Substitutions in a nanobody designed against Immunity protein 50

The target is Immunity protein 50 from Micromonosporaceae, possibly a single domain of it: MSGWVDLLSESHGIRAIYGEDLPALTSVDLHEFALHRDGPRATLRFDLPQFPKSPPKKWADQGFNVVQVQLTLVDVLHLAIVGWTTRAVLDINVERMGEVLSLRANNGPVDINIDARWLVLSHLSAYCRASAE

The starting nanobody, numbered sequentially along its chain, is: QVKLEESGGGLVQAGGSLRLSCAASGSTVILDIMGWFRQAPGKEREFVADIITDNGNTYYADSVKGRFTIYRDNYKNTVYLQMNSLKPEDTAVYYCNALNLDYFRHYWGQGTQVTVSS

Predicted structure:
């Protein structure tokens, strides 16, 4: 069971797609980290480590093999970032600390820490990752 | 503009059955996932069941497994929730939800009341 899904303000889309095989957020490739003054908000965009075993037929028919999500932390209270690079393969952990959610994304050299009030799955899509660039 | 219309709610004695319907209209947007949520007075809205429309896969909350069945009509944009062995704890307003995966957008109905009397 993946604890981060339990902390989402709304989770039924990802639960419908993955069923009981919810992905853990270990060794995920973080493609984008964005800060927005409105909220304030912070958004992480990354690929999930597993594709669902029984995906929607439209995804299977197109040969899609990756699910990408955007997680948005809303009402950000604290933010610290160390070591941003062009390739950030991180472990993402989220836990509730009273009224605050604490997200940490790290791999040793890279360390992102965000405290916020809400965690939102703000986008979910699928695509085909080719071996060539 | 997707419109979801629930029907089939009502008053039923414990142990009884009801079938809820959710009809979608008003758009060409594909509804990839359809499902049901419920909210009892003073409680948070909770997930009940959903179905992926193009492959038929279903998922149920633990509290309703074995008692409720979700299914769809292949000829209509309509999803049904067959509720059997109803308990007073199932009393709630039941809301239909639909999700479009191309835009990642949720749609909600206005809800239908289910009341299970002992």

All structures and changes in binding described here are predicted, not measured.

The first round makes the substitution D50N in the binder's CDR2, where D50 rests against A16 in a target helix. Predicted affinity turns out essentially unchanged. N50 keeps that contact and adds a hydrogen bond to the backbone of target H12, as an amide can, while binder N55 picks up target K57. These additions bring no clear benefit, and the starting design remains the current lead.

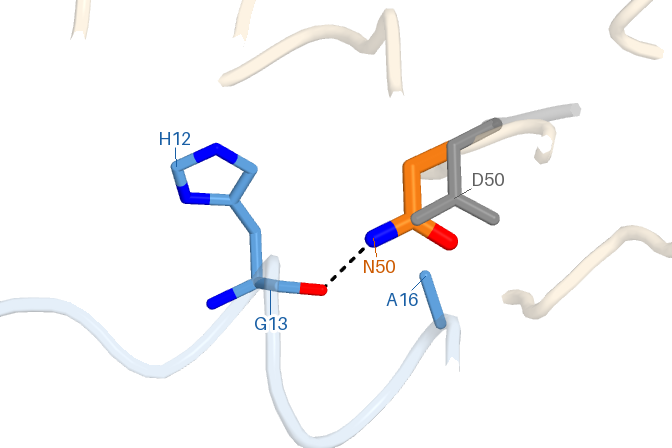
D50N beside target H12, G13 and A16, with the old side chain in gray, the new in orange and target residues in blue. The close-ups each come from a single predicted structure, whose polar contacts are dashed; the text follows the consensus of the predictions, so the two can differ.

Next comes F104R in CDR3. The phenylalanine lies across a target strand, touching L121, S122, H123 and L124. In this variant, predicted recognition of the target is far poorer, and no reliable bound arrangement emerges. A flexible, charged arginine is probably a poor replacement for a flat, nonpolar ring on this partly hydrophobic surface.

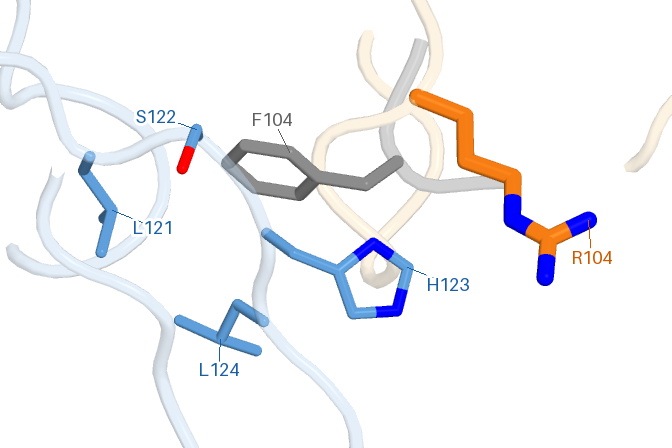
F104R laid onto the earlier design's pose, with target L121 through L124.

Also in CDR3, L101 nestles against target I17 and W59. Compared with the current lead, L101F produces much looser predicted binding. F101 reaches both residues, but binder I33 loses its contact with target I17. The larger ring may crowd its neighbors, a reminder that hydrophobic side chains must also match in shape.

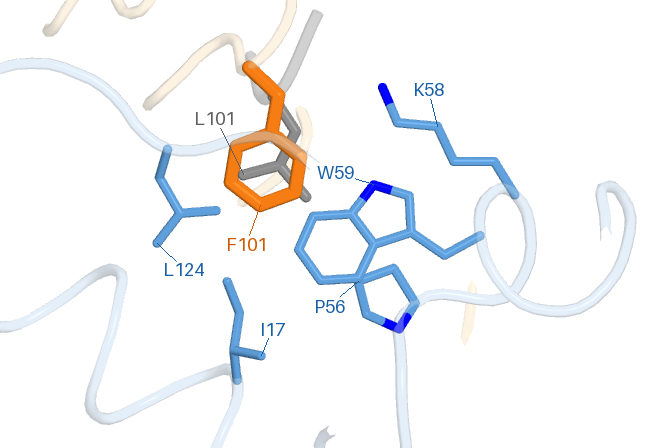
L101F among target I17, P56, K58, W59 and L124.

The following round pairs D32F in CDR1 with D54W in CDR2. D32 forms a salt bridge with target K58, while D54 sits against target P56 and K57 and hydrogen-bonds to the backbone of K57 and K58. With both substitutions, the binder is expected to bind far less avidly. The model cannot place it with confidence. Losing the backbone bonds is a plausible cause, although the two changes cannot be separated.

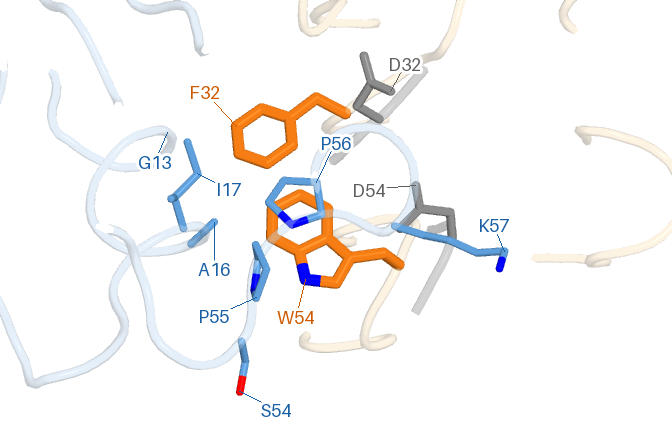
D54W and D32F, with target residues including A16, I17, P56 and K57.

H106F alters a CDR3 histidine that only grazes target E10 and H12. Predicted affinity after this substitution is about the same. The phenyl ring settles against target H12, but extra nonpolar contact here seems to be worth little, and H106 stays.

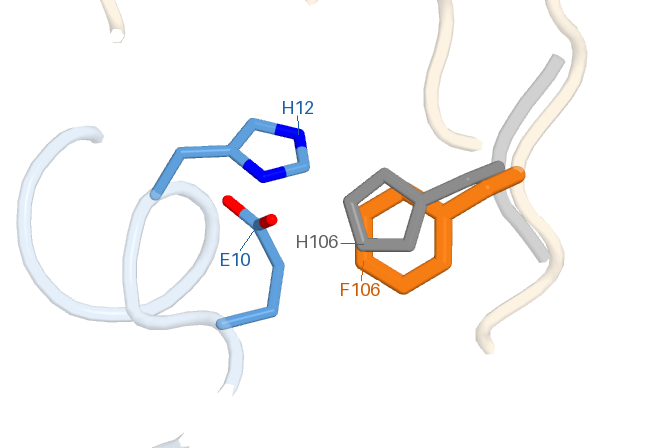
H106F near target E10 and H12.

H106D replaces the same lightly engaged histidine with a short, acidic side chain. Predicted affinity turns out higher. D106 forms a hydrogen bond with target H12, which suggests that this histidine is better served by a polar partner than by the ring just tried. The H106D variant becomes the current lead.

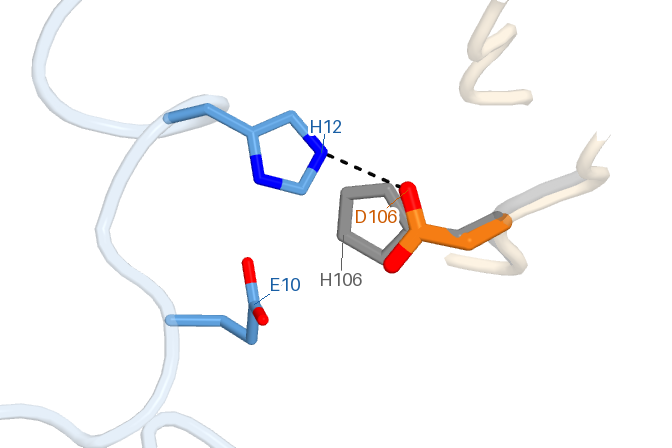
H106D near target E10 and H12.

Y59H and F104K are then made together. Y59, in CDR2, leans on target R15 and G19, and F104 covers the target strand from L121 to L124. In this variant, modelled recognition is much poorer. H59 hardly reaches G19, and K104 retains only H123. Elsewhere, binder I33, F47 and L101 lose target I17, H12 and W59, respectively. The earlier arginine result makes a positive charge at 104 suspect, though the smaller ring at 59 may contribute.

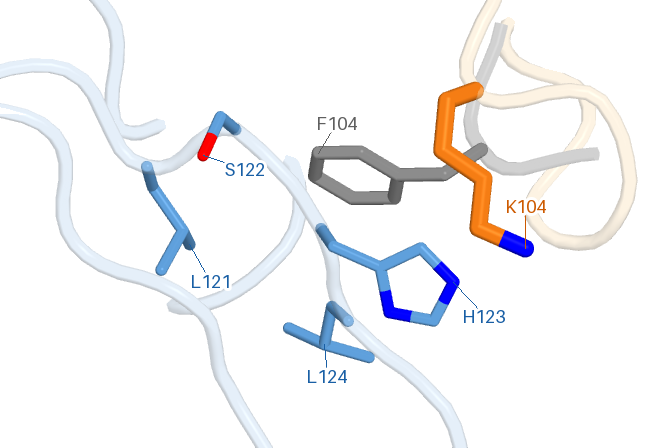
F104K with target L121 through L124.

Y103H changes a CDR3 tyrosine that just brushes target H123. Relative to the current lead, it produces roughly equivalent predicted binding. The histidine makes the same glancing contact, so this position probably contributes little to the interface. Y103 is retained.

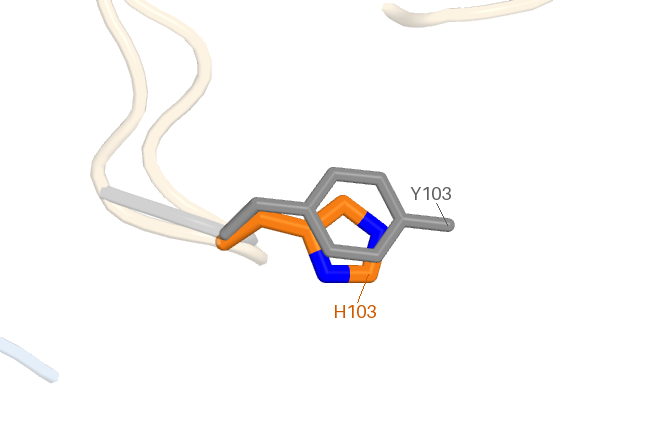
Y103H, with no target residue close enough to be drawn.

The next round combines D102Y, at a CDR3 residue salt-bridged to target K58, with F104V, at the ring on the target strand. With this pair, the binder may well bind less avidly, according to the prediction. Y102 gives up the salt bridge, touches target H123 and S125, and makes a backbone-to-backbone hydrogen bond with target L124. V104 keeps L121 through H123 but no longer reaches L124. Binder L101 gains that leucine, while binder I33 loses target I17. The new contacts apparently cannot repay the losses, whichever substitution matters more.

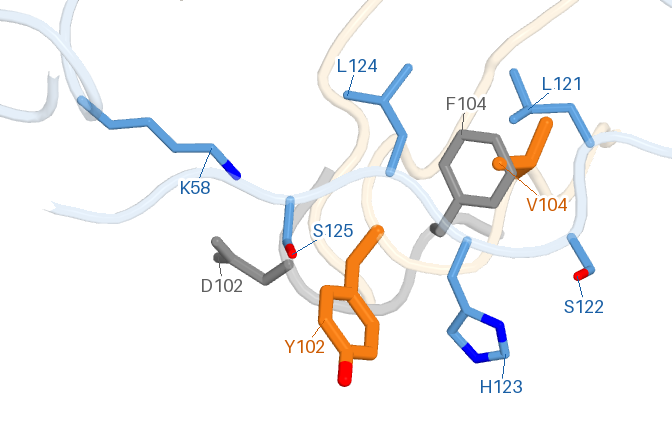
F104V and D102Y with target K58 and L121 through S125.

D54G removes the side chain that lies against target P56 and K57 and bonds to the backbone of K57 and K58. Predicted affinity is sharply reduced. Glycine only skims K57, and the damage spreads: binder I52 loses target P56, and binder N57 loses its bond to the backbone of target S54. The carboxylate, a good acceptor for backbone NH groups, probably anchors CDR2. This single substitution also supports the suspicion that losing D54 hurt the earlier D54W pair.

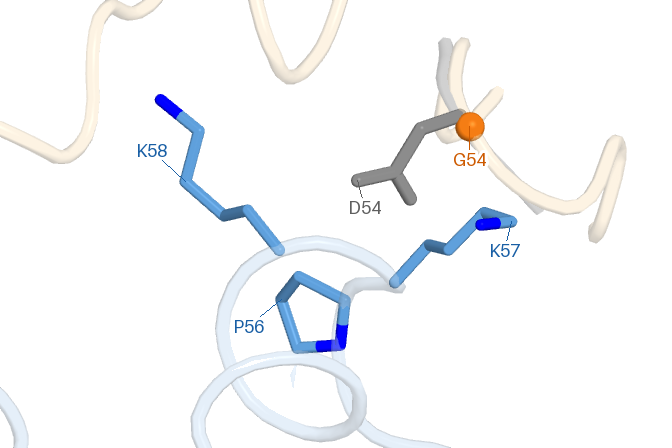
D54G beside target P56, K57 and K58.

L101D and Y103R put two charges into CDR3, replacing the leucine against target I17 and W59 and the tyrosine at the edge of target H123. Predicted affinity turns out far lower, and no dependable pose is found. An aspartate facing hydrophobic residues is the likelier problem, since it would shed water without gaining a partner, but Y103R is not tested alone.

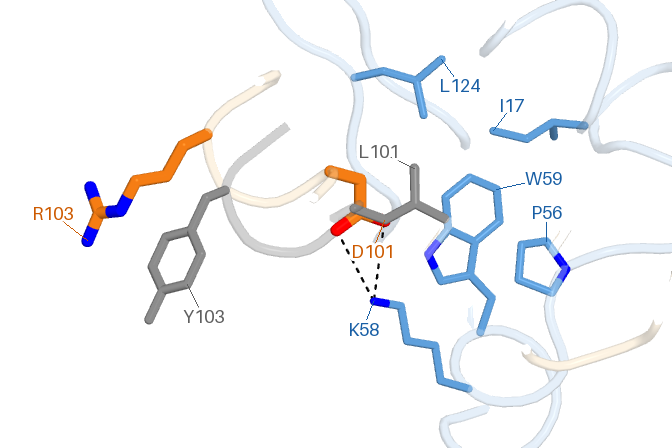
L101D and Y103R, with target I17, P56, K58, W59 and L124.

I33V shortens a CDR1 residue that contacts target A16 and I17. It comes with D54G, which again strips away the bonds to the backbone of target K57 and K58. Predicted recognition is far poorer in this variant, and its placement on the target is uncertain. Because D54G alone already causes a large drop, we learn only that valine at 33 does not rescue it.

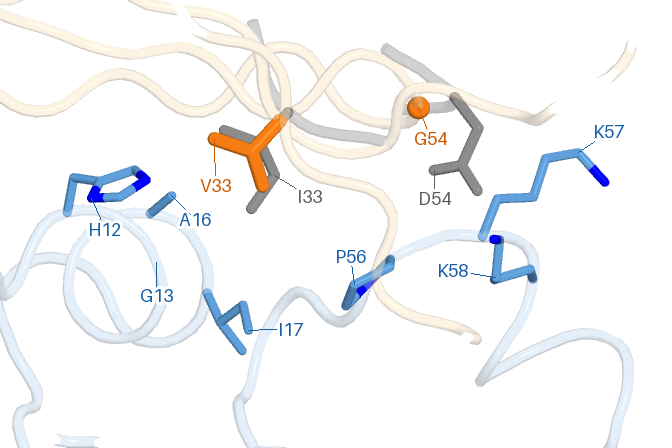
I33V and D54G, with target residues including A16, I17, P56, K57 and K58.

D32N neutralizes the aspartate that touches and pairs with target K58, while F104P replaces the ring lying on target L121 through L124. Against the current lead, the pair produces much looser predicted binding, without a trustworthy pose. Proline removes the aromatic surface and constrains the backbone, so it could distort CDR3. That would fit the other losses involving 104, though the share due to D32N is unknown.

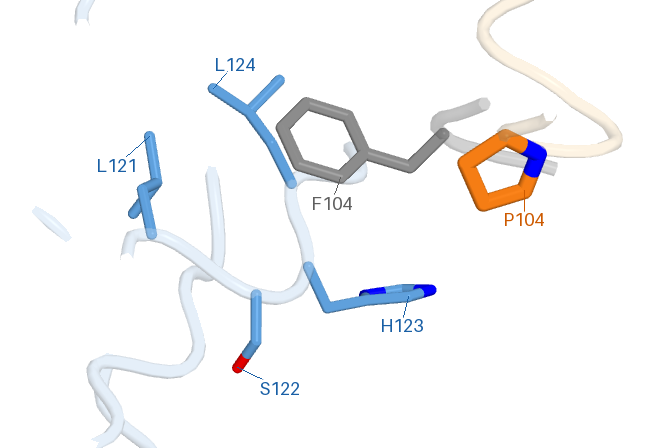
F104P with target L121 through L124.

Back in CDR2, N57Y replaces an asparagine that hydrogen-bonds to the backbone of target S54. The prediction is that the binder may well bind less avidly. Y57 trades that bond for contact with target G19 and S54. Binder Y59 now touches target E20, but binder D62 also comes close to that like charge, and binder F47 and I52 lose target H12 and A16, respectively. The bulky ring seems to nudge the binder into a poorer fit.

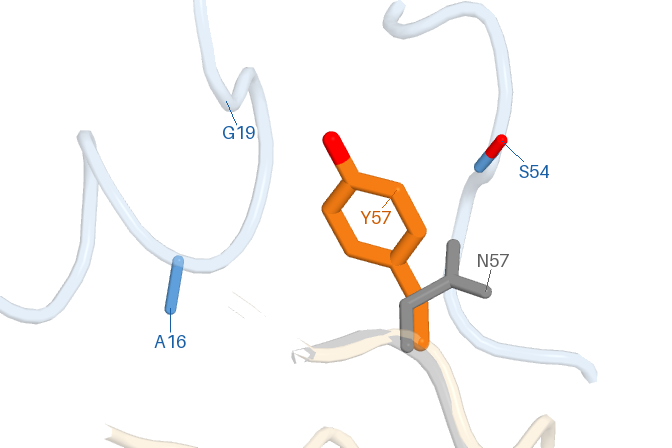
N57Y near target A16, G19 and S54.

I30T and D32W both fall in CDR1. I30 has no consistent target contact, whereas D32 touches target K58 and forms a salt bridge with it. Predicted affinity after the pair is improved. Neither T30 nor W32 engages the target steadily, and binder L101 loses target W59, so the contacts do not explain the gain. Neither substitution can be credited alone, but the D32 salt bridge is evidently dispensable in this setting. Both join H106D in the current lead.

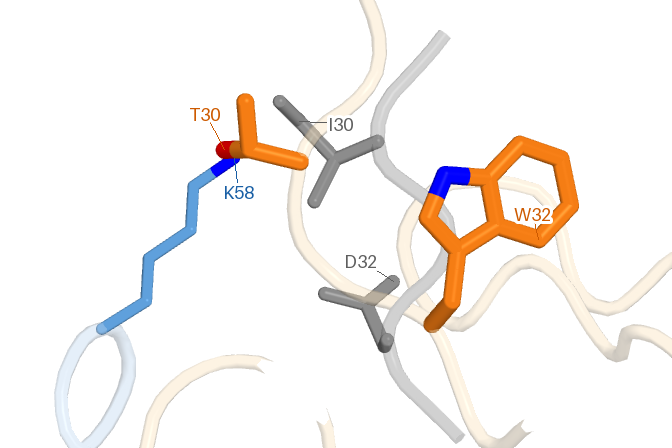
D32W and I30T with target K58.

The next pair is L31T in CDR1 and D50I in CDR2. L31 rests on target P56 and K58, and D50 now only grazes target H12 and A16. Predicted affinity turns out lower. I50 sits against both of those residues, but T31 retains just a faint contact with K58. Binder L101 shifts from target I17 to P56, and binder D106 loses its bond to target H12 and approaches the negative charge of target E10. These disturbances probably outweigh the added packing, and either substitution could be responsible.

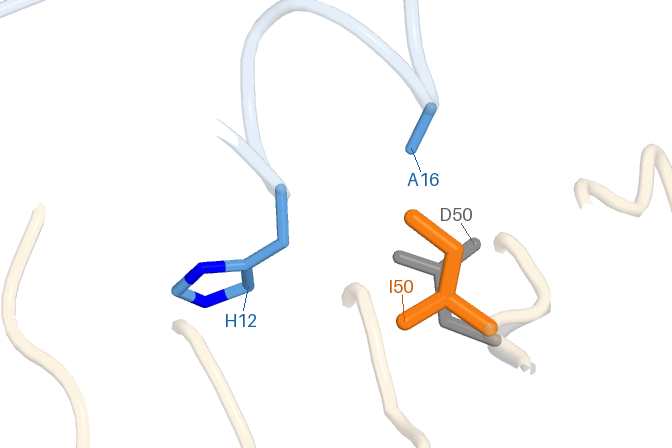
D50I beside target H12 and A16.

D50N is now made in the current lead, where the aspartate has only slight contact with target H12 and A16. In this variant, predicted recognition is better. N50 again hydrogen-bonds to the backbone of target H12. Binder N55 gains target K57 and a bond to the backbone of target S54, and framework K65 recovers a salt bridge with target E20. The amide may help seat CDR2. Since the same substitution was neutral in the starting design, its value appears to depend on the other changes. It is carried forward.

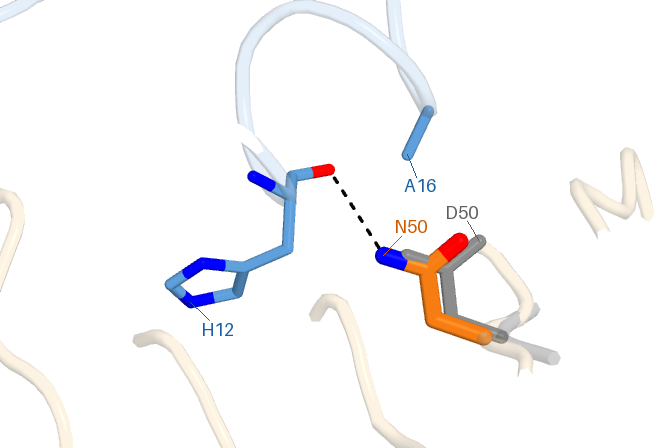
D50N beside target H12 and A16.

N55L replaces a CDR2 asparagine that bonds to the backbone of target S54 and P55 and touches target K57. Compared with the current lead, it produces far looser predicted binding. Leucine is similar in size, but its side chain cannot hydrogen-bond, and it scarcely reaches S54 and P55. Binder I52 loses target I17, binder N57 its bond to target S54, and binder Y59 target G19. The polar contacts of CDR2 seem to support one another, and N55 stays.

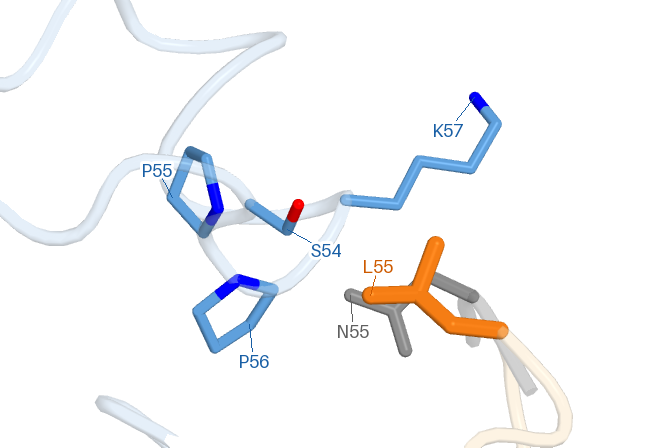
N55L beside target S54 through K57.

The best design overall carries I30T, D32W, D50N and H106D. It is predicted to bind far better than the starting design, with a confidently modelled interface.

Its sequence is: QVKLEESGGGLVQAGGSLRLSCAASGSTVTLWIMGWFRQAPGKEREFVANIITDNGNTYYADSVKGRFTIYRDNYKNTVYLQMNSLKPEDTAVYYCNALNLDYFRDYWGQGTQVTVSS

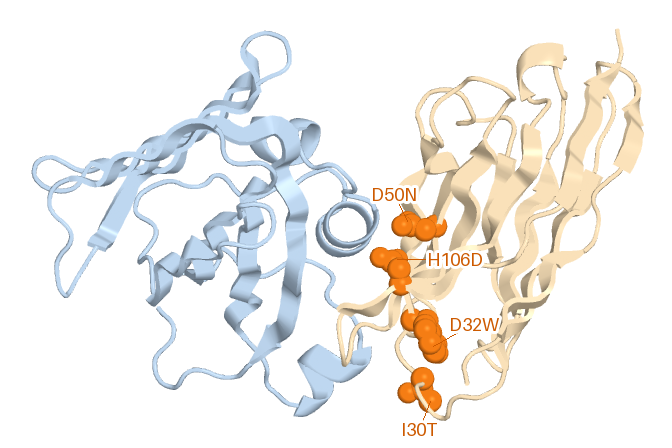
The final complex, with the target in pale blue, the binder in pale orange and the side chains that differ from the start as orange spheres.

Against this target, the predictions favor short polar side chains facing the exposed backbone from target S54 to K58. Binder D54, N55 and N57 fill that role, and replacing any one alone weakens predicted binding. Around target H12, the predictions favor hydrogen-bonding partners: aspartate at binder 106 and, with the other changes present, asparagine at 50. Binder N97 also bonds to that histidine, and framework F37 and F47 lie against it, though none of these three was varied.

The nonpolar surfaces appear to need a close fit. The predictions favor leucine at binder 101, joining binder I33 and I52 on target I17, and phenylalanine at 104 on the target's L121 to L124 strand. Binder L31, Y59 and D102 are prudent to keep, although each was changed only in a pair. Position 103 tolerates histidine, and 32 need not be acidic. The changes to avoid are lost backbone hydrogen bonds in CDR2, bulky rings at 57 or 101, a positive charge at 104 and, less certainly, an acid at 101 or a valine or proline at 104.